Side-chain changes in a minibinder against a GDSL-type esterase/lipase

The target is a GDSL-type esterase/lipase family protein from Flavobacteriaceae, and the sequence used here may be one domain of it. The site spans largely hydrophobic strands, the loops beside them, and flanking helices with aromatic and charged side chains.

Target sequence: MKIYNSLFAFFLLISNLVIAQTNPNEDWANLKKYEAENKTVKPMKNATVLMGDSISEFWKATSPDFFKKYPLLDRGISGQTTSQILLRFDQDVIQLKPSTVVILAGINDIAENTGPITLEEIFANIKKMVEKANENKIKVVLCSVLPANNFYWNPKILPADKVIMLNKMLKATL

The binder is a 66-residue miniprotein with three helices followed by two strands.

Starting binder sequence: MAEIVEALREFTRERLRAMFDAGNEEVKDQLRRELELETDDPDELIERYISEYVPNPDRDNVYVPL

Here is the predicted structure of the unmutated complex.
């Protein structure tokens, strides 16, 4: 597979993440972002939705040949926490009726983009996404959170131990 | 789903190899800690990490390390 002509650009895009929206009285989870596109996407058998944050959002731009090879729908939103992703999960995953969803989320929670959150709460949000997918006959590819040792926008948080522990929790649920 | 999982595993192998070739010792150290594995061999570290995936043909859910 040749999916990393832009592998390093993909990683660099993560390091330039935008600060997440935190106003609860507006479209907090940015349901608007994919609303129009979802209406024009034809239902596809065997489609896969890439759900998550900036990695998922920019995957198509950084690996276009990968998207041509597989029937993929990119539904990531930069900077989002699992709380935000869960709120839009029905609209941006379930309603598209894919055969598979790839879930890649949790790093922005550890960075506290929408405020303090425990690893147990992050895990519970991800489990709810998995449950929603399974209830609708959607298979789940649950990805680890990528290694991280600092956040440039919130440097007082030391993420490495939290990433390691979250990944152990994610793996153990399967 | 099997094709996507294998594509993700190969993506991970190649990403980690490139990071290690570029001298990213912090990622190596973090993977050693996650795997509880003391090794200086980058190939061993990468293949051991990729082996953390949980294949289950009777389940609708799989875990894939990235």
């Amino acid at each position: 597979m040749k999916i990393y002509n832009s592998l390093f650009a993909f990683f660099l895009l993560i390091s330039n993440l935008v600060i997440a929206q935190t106003n609860p009285n507006e479209d907090w989870a940015n349901l608007k972002k994919y609303e129009a596109e979802n209406k024009t996407v034809k239902p596809m058998k065997n489609a896969t939705v890439l759900m998550g944050d900036s990695i998922s959002e920019f995957w198509k731009a950084t690996s276009p040949d990968f998207f041509k090879k597989y029937p993929l729908l990119d539904r990531g939103i930069s900077g989002q926490t699992t709380s935000q992703i869960l709120l839009r999960f029905d609209q941006d995953v379930i309603q598209l009726k894919p055969s598979t969803v790839v879930i890649l989320a949790g790093i922005n929670d550890i960075a506290e983009n929408t405020g303090p959150i425990t690893l147990e709460e992050i895990f519970a949000n991800i489990k709810k996404m998995v449950e929603k997918a399974n209830e609708n006959k959607i298979k789940v590819v649950l990805c680890s959170v990528l290694p991280a040792n600092n956040f440039y926008w919130n440097p007082k948080i030391l993420p490495a131990d939290k990433v390691i522990m979250l990944n152990k929790m994610l793996k153990a649920t399967l | 789903m099997a094709e996507i999982v294998e594509a993700l595993r190969e993506f991970t192998r190649e990403r980690l190899r490139a990071m290690f070739d570029a001298g990213n010792e912090e990622v190596k150290d973090q993977l050693r800690r996650e795997l509880e594995l003391e090794t200086d061999d980058p190939d061993e570290l990468i293949e051991r990490y990729i082996s953390e995936y949980v294949p289950n043909p009777d389940r609708d859910n799989v875990y894939v390390p990235l």

All structures and binding effects described here are computed, not measured. Each mutant is built from and compared with the reference, meaning the best design so far, which at first is the starting binder. Changes are always made in the binder, and target residues are marked as such.

As a result of Ile4→Glu/Glu14→Met/Glu52→Arg, predicted affinity decreases sharply. In the first helix, Ile4 rests against target Tyr70, whereas glutamate hydrogen bonds to target Thr48. Met14 gives up the contact with target Tyr4 and only grazes target Ser63. In the third helix, Arg52 loses the salt bridge to target Lys171. Losing both a hydrophobic contact and a charge pair plausibly explains the drop, and the reference stays.

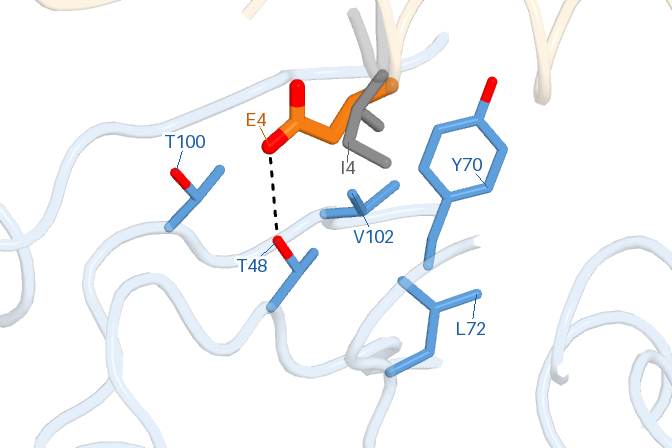
Ile4→Glu near target Thr48 and Tyr70, with the old side chain in gray, the new one in orange and target residues in blue. The close-ups each come from a single predicted structure, whose polar contacts are dashed; the text follows the consensus of the predictions, so the two can differ.

Through Ala2→Glu/Glu34→Tyr/Asp60→Asn, the binder's predicted affinity rises. Position 2 has no lasting target contact in either form. In the second helix, Glu34 touches target Ile164 and hydrogen bonds to target Asn167, while tyrosine lies against both and reaches target Lys168. Asn60, in the second strand, trades a backbone hydrogen bond with target Val140 for contact with target Lys139. The ring's broader cover of the target helix is a likely contributor, though it is not tested alone. This mutant becomes the reference, and all three changes carry forward.

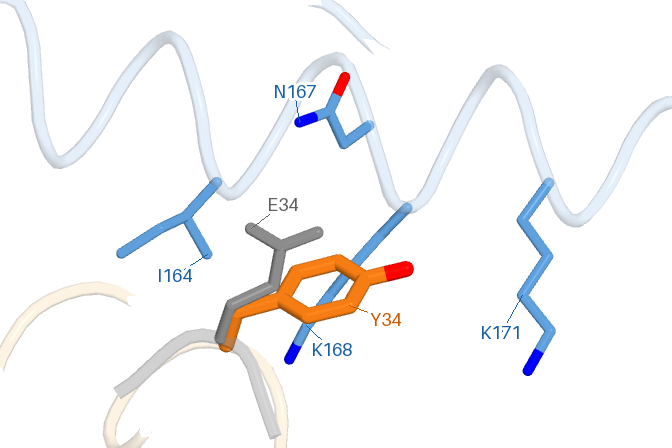
Glu34→Tyr with target Ile164, Asn167 and Lys168.

The predicted effect of Ile4→Thr/Glu36→Arg on binding is negative. Ile4 sits against target Thr48 and Tyr70, which the smaller, more polar threonine hardly reaches. The loop residue Glu36 forms a salt bridge with target Lys168, and arginine puts a positive charge beside that lysine. Looser packing and repulsion may both contribute.

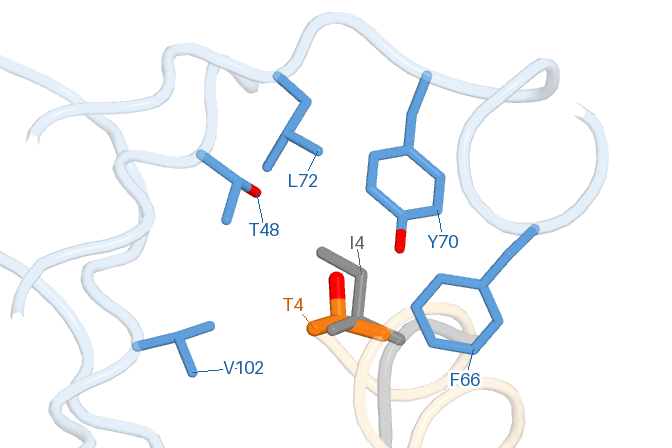
Ile4→Thr with target Thr48, Tyr70 and Val102.

The Tyr34→Glu/Tyr63→Trp/Pro65→Met mutant's affinity is expected to sink below that of the reference. Glu34 recovers its hydrogen bond to target Asn167 but leaves target Lys168, whose salt bridge with Glu36 also disappears. In the second strand, Trp63 gains target Cys143 and Asn167 while losing target Leu174, and Met65 settles against target Ser144. The new contacts apparently do not repay the losses.

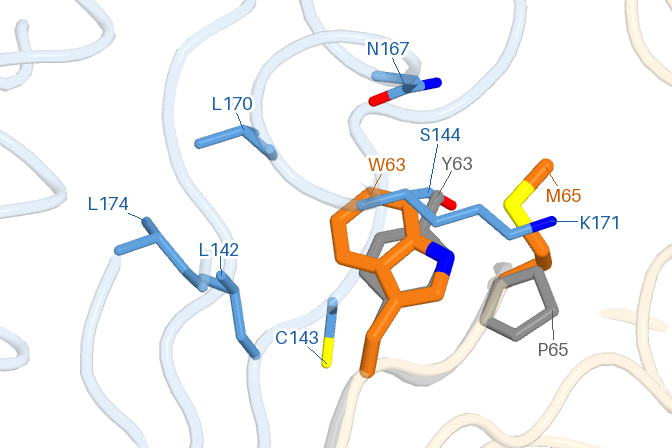
Tyr63→Trp/Pro65→Met with target Cys143, Ser144, Asn167 and Leu174.

With Tyr34→Glu/Val64→Leu, modelled affinity decreases greatly. Position 34 again loses target Lys168. Leu64 keeps valine's contact with target Val141 and its backbone hydrogen bonds to target Leu142 and Ser144, but Glu3, Val5 and Val54 lose contacts elsewhere. Beta-branched valine generally suits a strand, and the longer leucine may disturb the surrounding fit, although its effect cannot be separated from the loss of tyrosine.

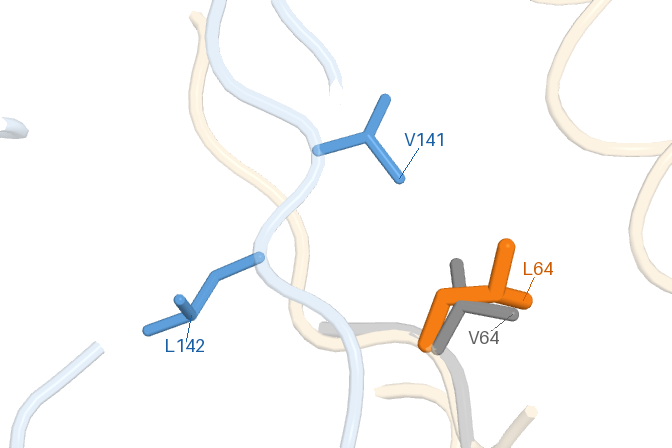
Val64→Leu with target Val141 and Leu142.

The binder is next modified by Asn24→His/Glu52→Arg/Tyr63→Trp, and its predicted affinity falls. His24 loses a faint loop contact with target Asn149, and Trp63 touches the same residues as tyrosine. The clearest difference is at position 52, where a salt bridge to target Lys171 gives way to neighbouring positive charges, making repulsion a reasonable suspect.

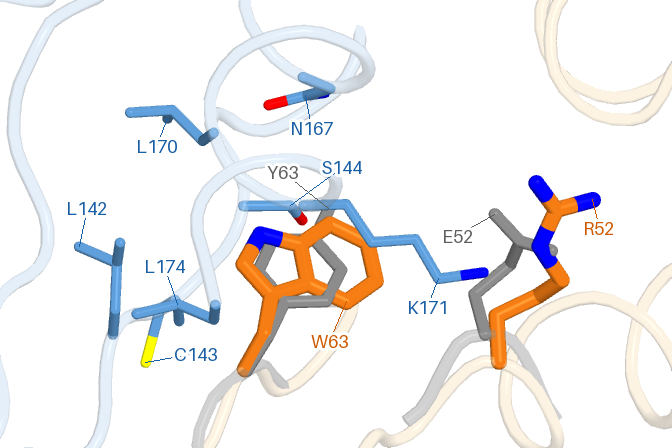
Glu52→Arg/Tyr63→Trp with target Leu170, Lys171 and Leu174.

The computed effect of Met1→Trp/Tyr49→Ser/Glu52→Asp on binding is strongly negative. Flexible Met1 fits against target Thr100, Lys139 and Val141, while the rigid tryptophan ring keeps only the lysine. In the third helix, serine appears too short to replace the hydrogen bond from Tyr49 to target Ser144. Asp52 preserves the salt bridge to target Lys171, which points toward the other two changes.

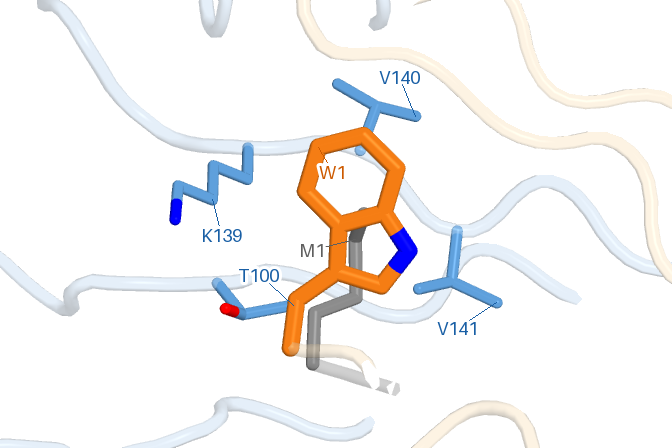
Met1→Trp with target Thr100, Lys139 and Val141.

The Arg15→Tyr/Asn24→Ile mutant is predicted to bind far more weakly than the reference. Tyr15, in the first helix, stays against target Leu146 and adds a hydrogen bond to the backbone of target Pro147, while Ile24 makes firmer contact with target Asn149. These local gains do not explain the result. The cost may lie farther away, where Met1 leaves target Thr100 and both Val54 and Tyr63 leave target Leu174.

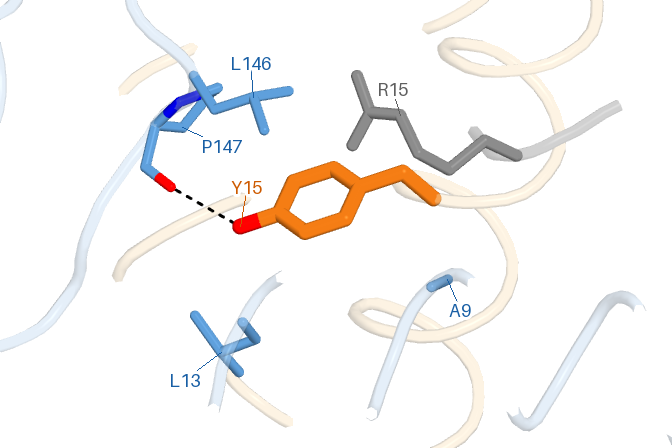
Arg15→Tyr with target Leu146 and Pro147.

As a result of Gln30→Arg/Glu36→Arg/Leu66→Ile, computed affinity decreases. Gln30, in the second helix, hydrogen bonds to target Asn149 and the backbone of target Ala148. Arginine loses those bonds, along with contact with target Ala160 and Ile164. Arg36 again removes the salt bridge to target Lys168, and at the binder's C terminus Ile66 exchanges target Leu146 for target Trp59. The missing polar interactions offer a likely explanation.

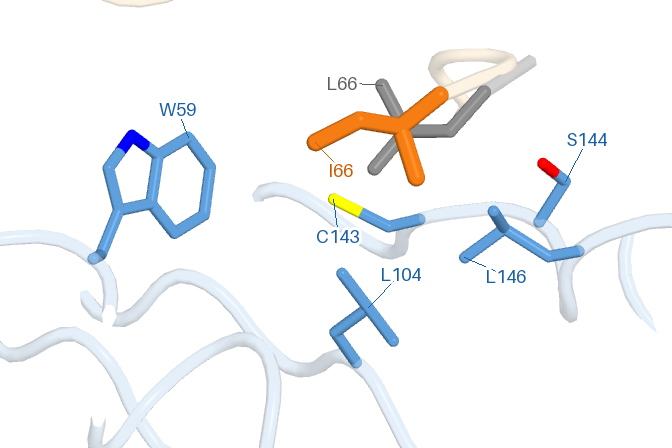
Leu66→Ile with target Trp59, Leu104, Cys143 and Leu146.

When the binder takes on Arg15→Lys/Glu36→Asp, its modelled affinity falls. Both changes conserve charge, and Lys15 still lies against target Leu146. Asp36, however, is one methylene shorter than glutamate and no longer pairs with target Lys168. This suggests that position 36 needs reach as well as negative charge.

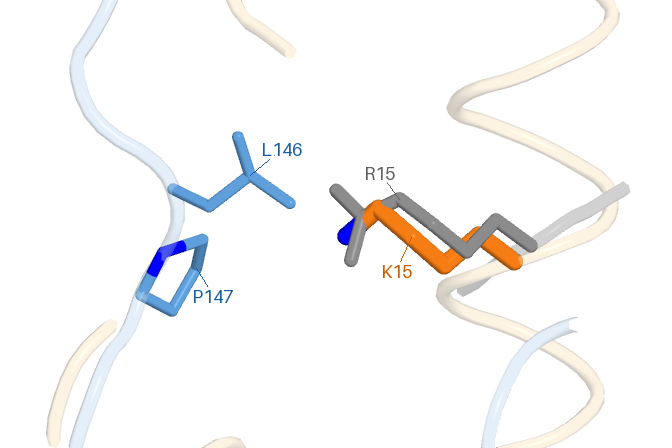
Arg15→Lys with target Leu146 and Pro147.

The effect of Leu8→Arg/Arg15→Lys/Asn60→His on binding is predicted to be very unfavourable. Arg8 keeps leucine's contact with target Trp59, but it brings a charge from the first helix into hydrophobic surroundings, where shedding water is probably costly. Lys15 this time loses target Leu146, and His60 only brushes target Lys139 and Val140, so the blame may be shared.

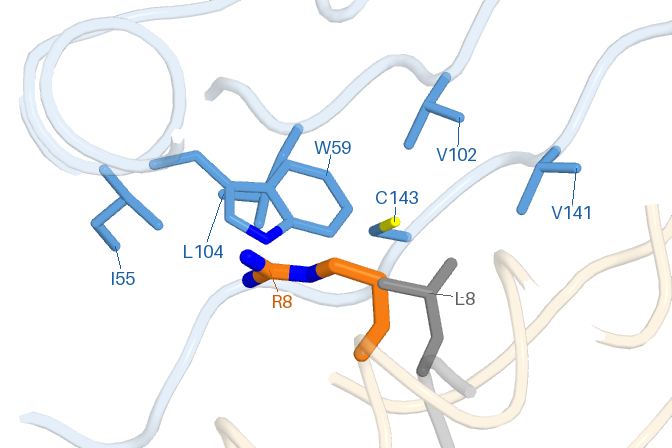
Leu8→Arg with target Trp59, Val102, Leu104 and Val141.

The Ala7→Leu/Tyr63→Phe mutant's predicted affinity stays about level with the reference. Leu7 meets target Phe66 and Tyr70, as alanine does. Phe63 loses target Leu142 but holds target Ser144, Leu170, Lys171 and Leu174, suggesting that the ring matters more than the hydroxyl. Neither change is carried forward.

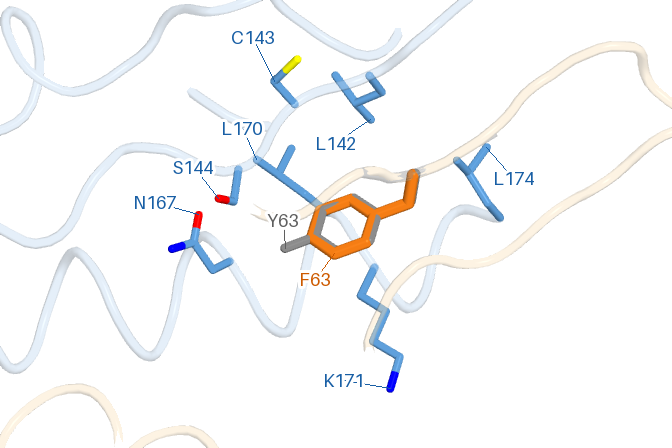
Tyr63→Phe with target Ser144, Leu170, Lys171 and Leu174.

Following Arg33→Leu/Val54→Tyr/Val64→Tyr, expected affinity decreases steeply. Leu33, in the second helix, still touches target Ile164 but cannot form arginine's salt bridge with target Asp161. In the first strand, Tyr54 loses valine's contacts with target Lys171 and Leu174. Tyr64 loses the backbone hydrogen bonds to target Leu142 and Ser144, perhaps because its bulk holds the binder's strand away from the target's.

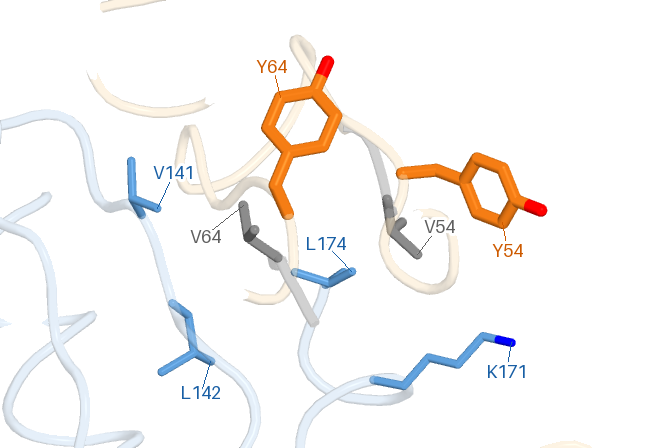
Val54→Tyr/Val64→Tyr with target Val141, Leu142, Lys171 and Leu174.

Through Glu26→Val/Arg59→Tyr/Tyr63→Gln, the binder's computed affinity falls a long way. Val26 retains contact with target Asn149, and Tyr59 gains target Val130 and Leu174 plus a backbone hydrogen bond to target Asn134. Gln63 hydrogen bonds to the target backbone at Leu170 and Leu174, but gives up the ring's packing against target Ser144, Leu170 and Lys171. Extra hydrogen bonds seem a poor substitute for aromatic surface here.

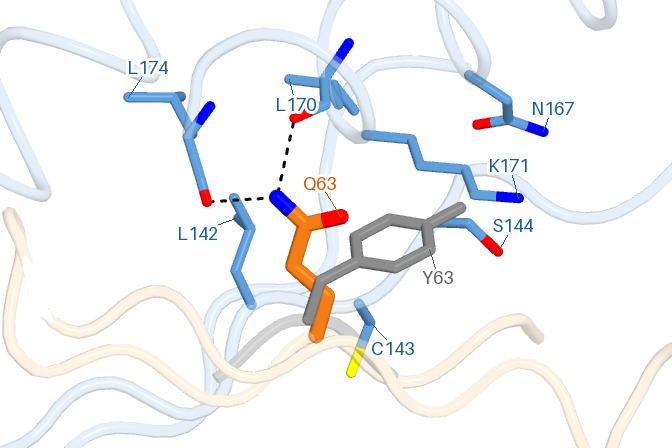
Tyr63→Gln with target Leu142, Leu170, Lys171 and Leu174.

The modelled effect of Glu3→Gln/Val62→Ala/Leu66→Asp on binding is negative. Gln3 stays against target Tyr70. Ala62 loses valine's backbone pairing with target Val140 and Leu142 and its contact with target Val141. Asp66 lets go of target Leu104, Cys143, Ser144 and Leu146, and the binder shifts on the target. Alanine is a weaker strand former and aspartate is ill suited to a hydrophobic patch, so either could loosen this end of the chain.

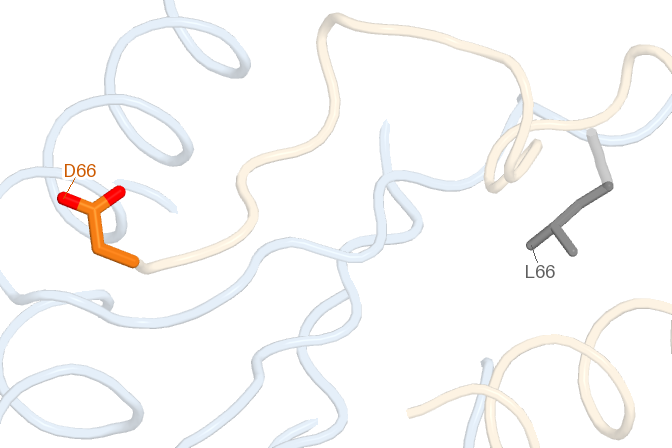
Leu66→Asp, with the old binder overlaid on the new placement and no target residue near enough to draw.

The Val5→Thr/Leu31→Val/Arg33→Tyr mutant's affinity is predicted to drop below that of the reference. Thr5 keeps little of valine's contact with target Val141, and the shorter Val31 no longer reaches target Pro147. Tyr33 remains against target Ile164 but lacks the salt bridge to target Asp161. Each change removes or weakens a contact, so any could contribute.

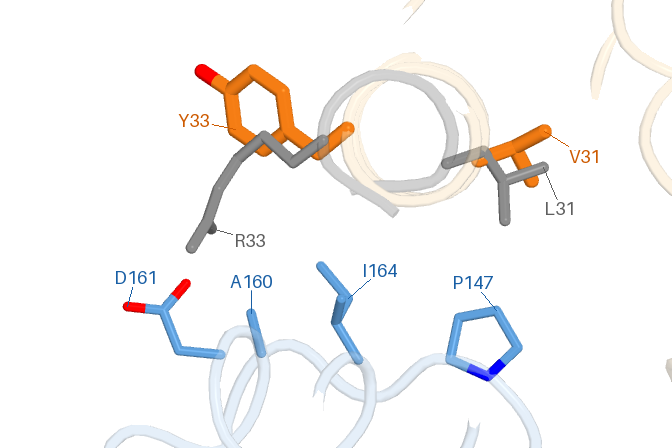
Leu31→Val/Arg33→Tyr with target Pro147, Asp161 and Ile164.

As a result of Asn24→Asp/Pro57→Glu, predicted affinity increases. Both positions lie in loops. Asn24 only skims target Asn149, and Asp24, Pro57 and Glu57 make no lasting target contact, so the contacts do not explain the gain. Longer-range electrostatics or altered loop preferences are possibilities. Both changes are kept, and this mutant becomes the reference.

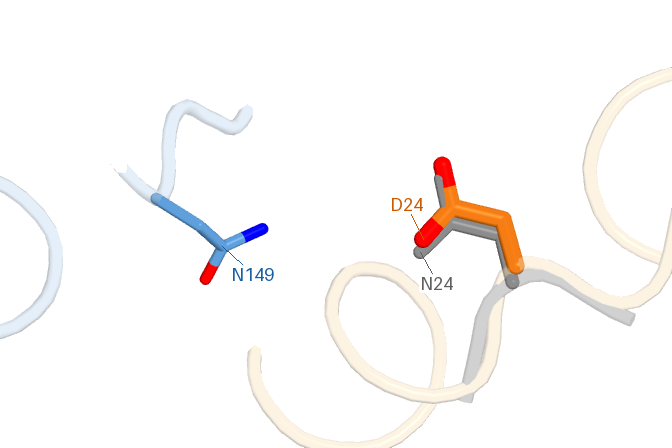
Asn24→Asp with target Asn149.

The best design overall carries Ala2→Glu/Asn24→Asp/Glu34→Tyr/Pro57→Glu/Asp60→Asn. It is predicted to bind far better than the starting binder, and its interface is modelled with confidence.

Final binder sequence: MEEIVEALREFTRERLRAMFDAGDEEVKDQLRRYLELETDDPDELIERYISEYVPNEDRNNVYVPL

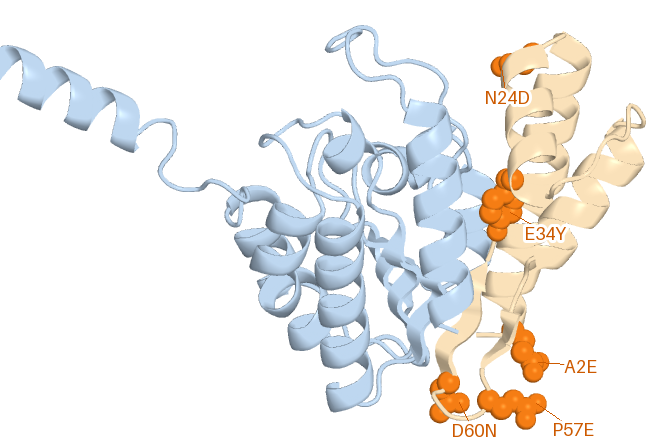
The whole final complex, with the target in pale blue, the binder in pale orange and side chains that differ from the start as orange spheres.

Because the changes come in groups, the preferences at single positions are inferences. The predictions favor a binder strand that pairs with the target backbone from Val140 to Ser144, with valines at binder positions 62 and 64. Between them, tyrosine or phenylalanine at 63 covers target Leu170, Lys171 and Leu174, while Leu66 meets the patch around target Leu104. Along the binder's N-terminal stretch, they favor nonpolar Met1, Ile4, Val5 and Leu8, with Arg15 against target Leu146. Elsewhere they favor Gln30 and Leu31 beside target Pro147, Tyr34 across the target helix, Tyr49 reaching target Ser144, and a compact Val54.

Around this core, the predictions favor complementary charges of sufficient length: Arg33 for target Asp161, Glu36 for target Lys168, and an acidic residue at 52 for target Lys171. The acidic loop pair Asp24 and Glu57 is also favored, for reasons that remain unclear. The predictions argue against positive charges beside those target lysines, charged or polar groups at the hydrophobic positions, bulky replacements for the strand valines, and new local contacts that come at the expense of the wider interface.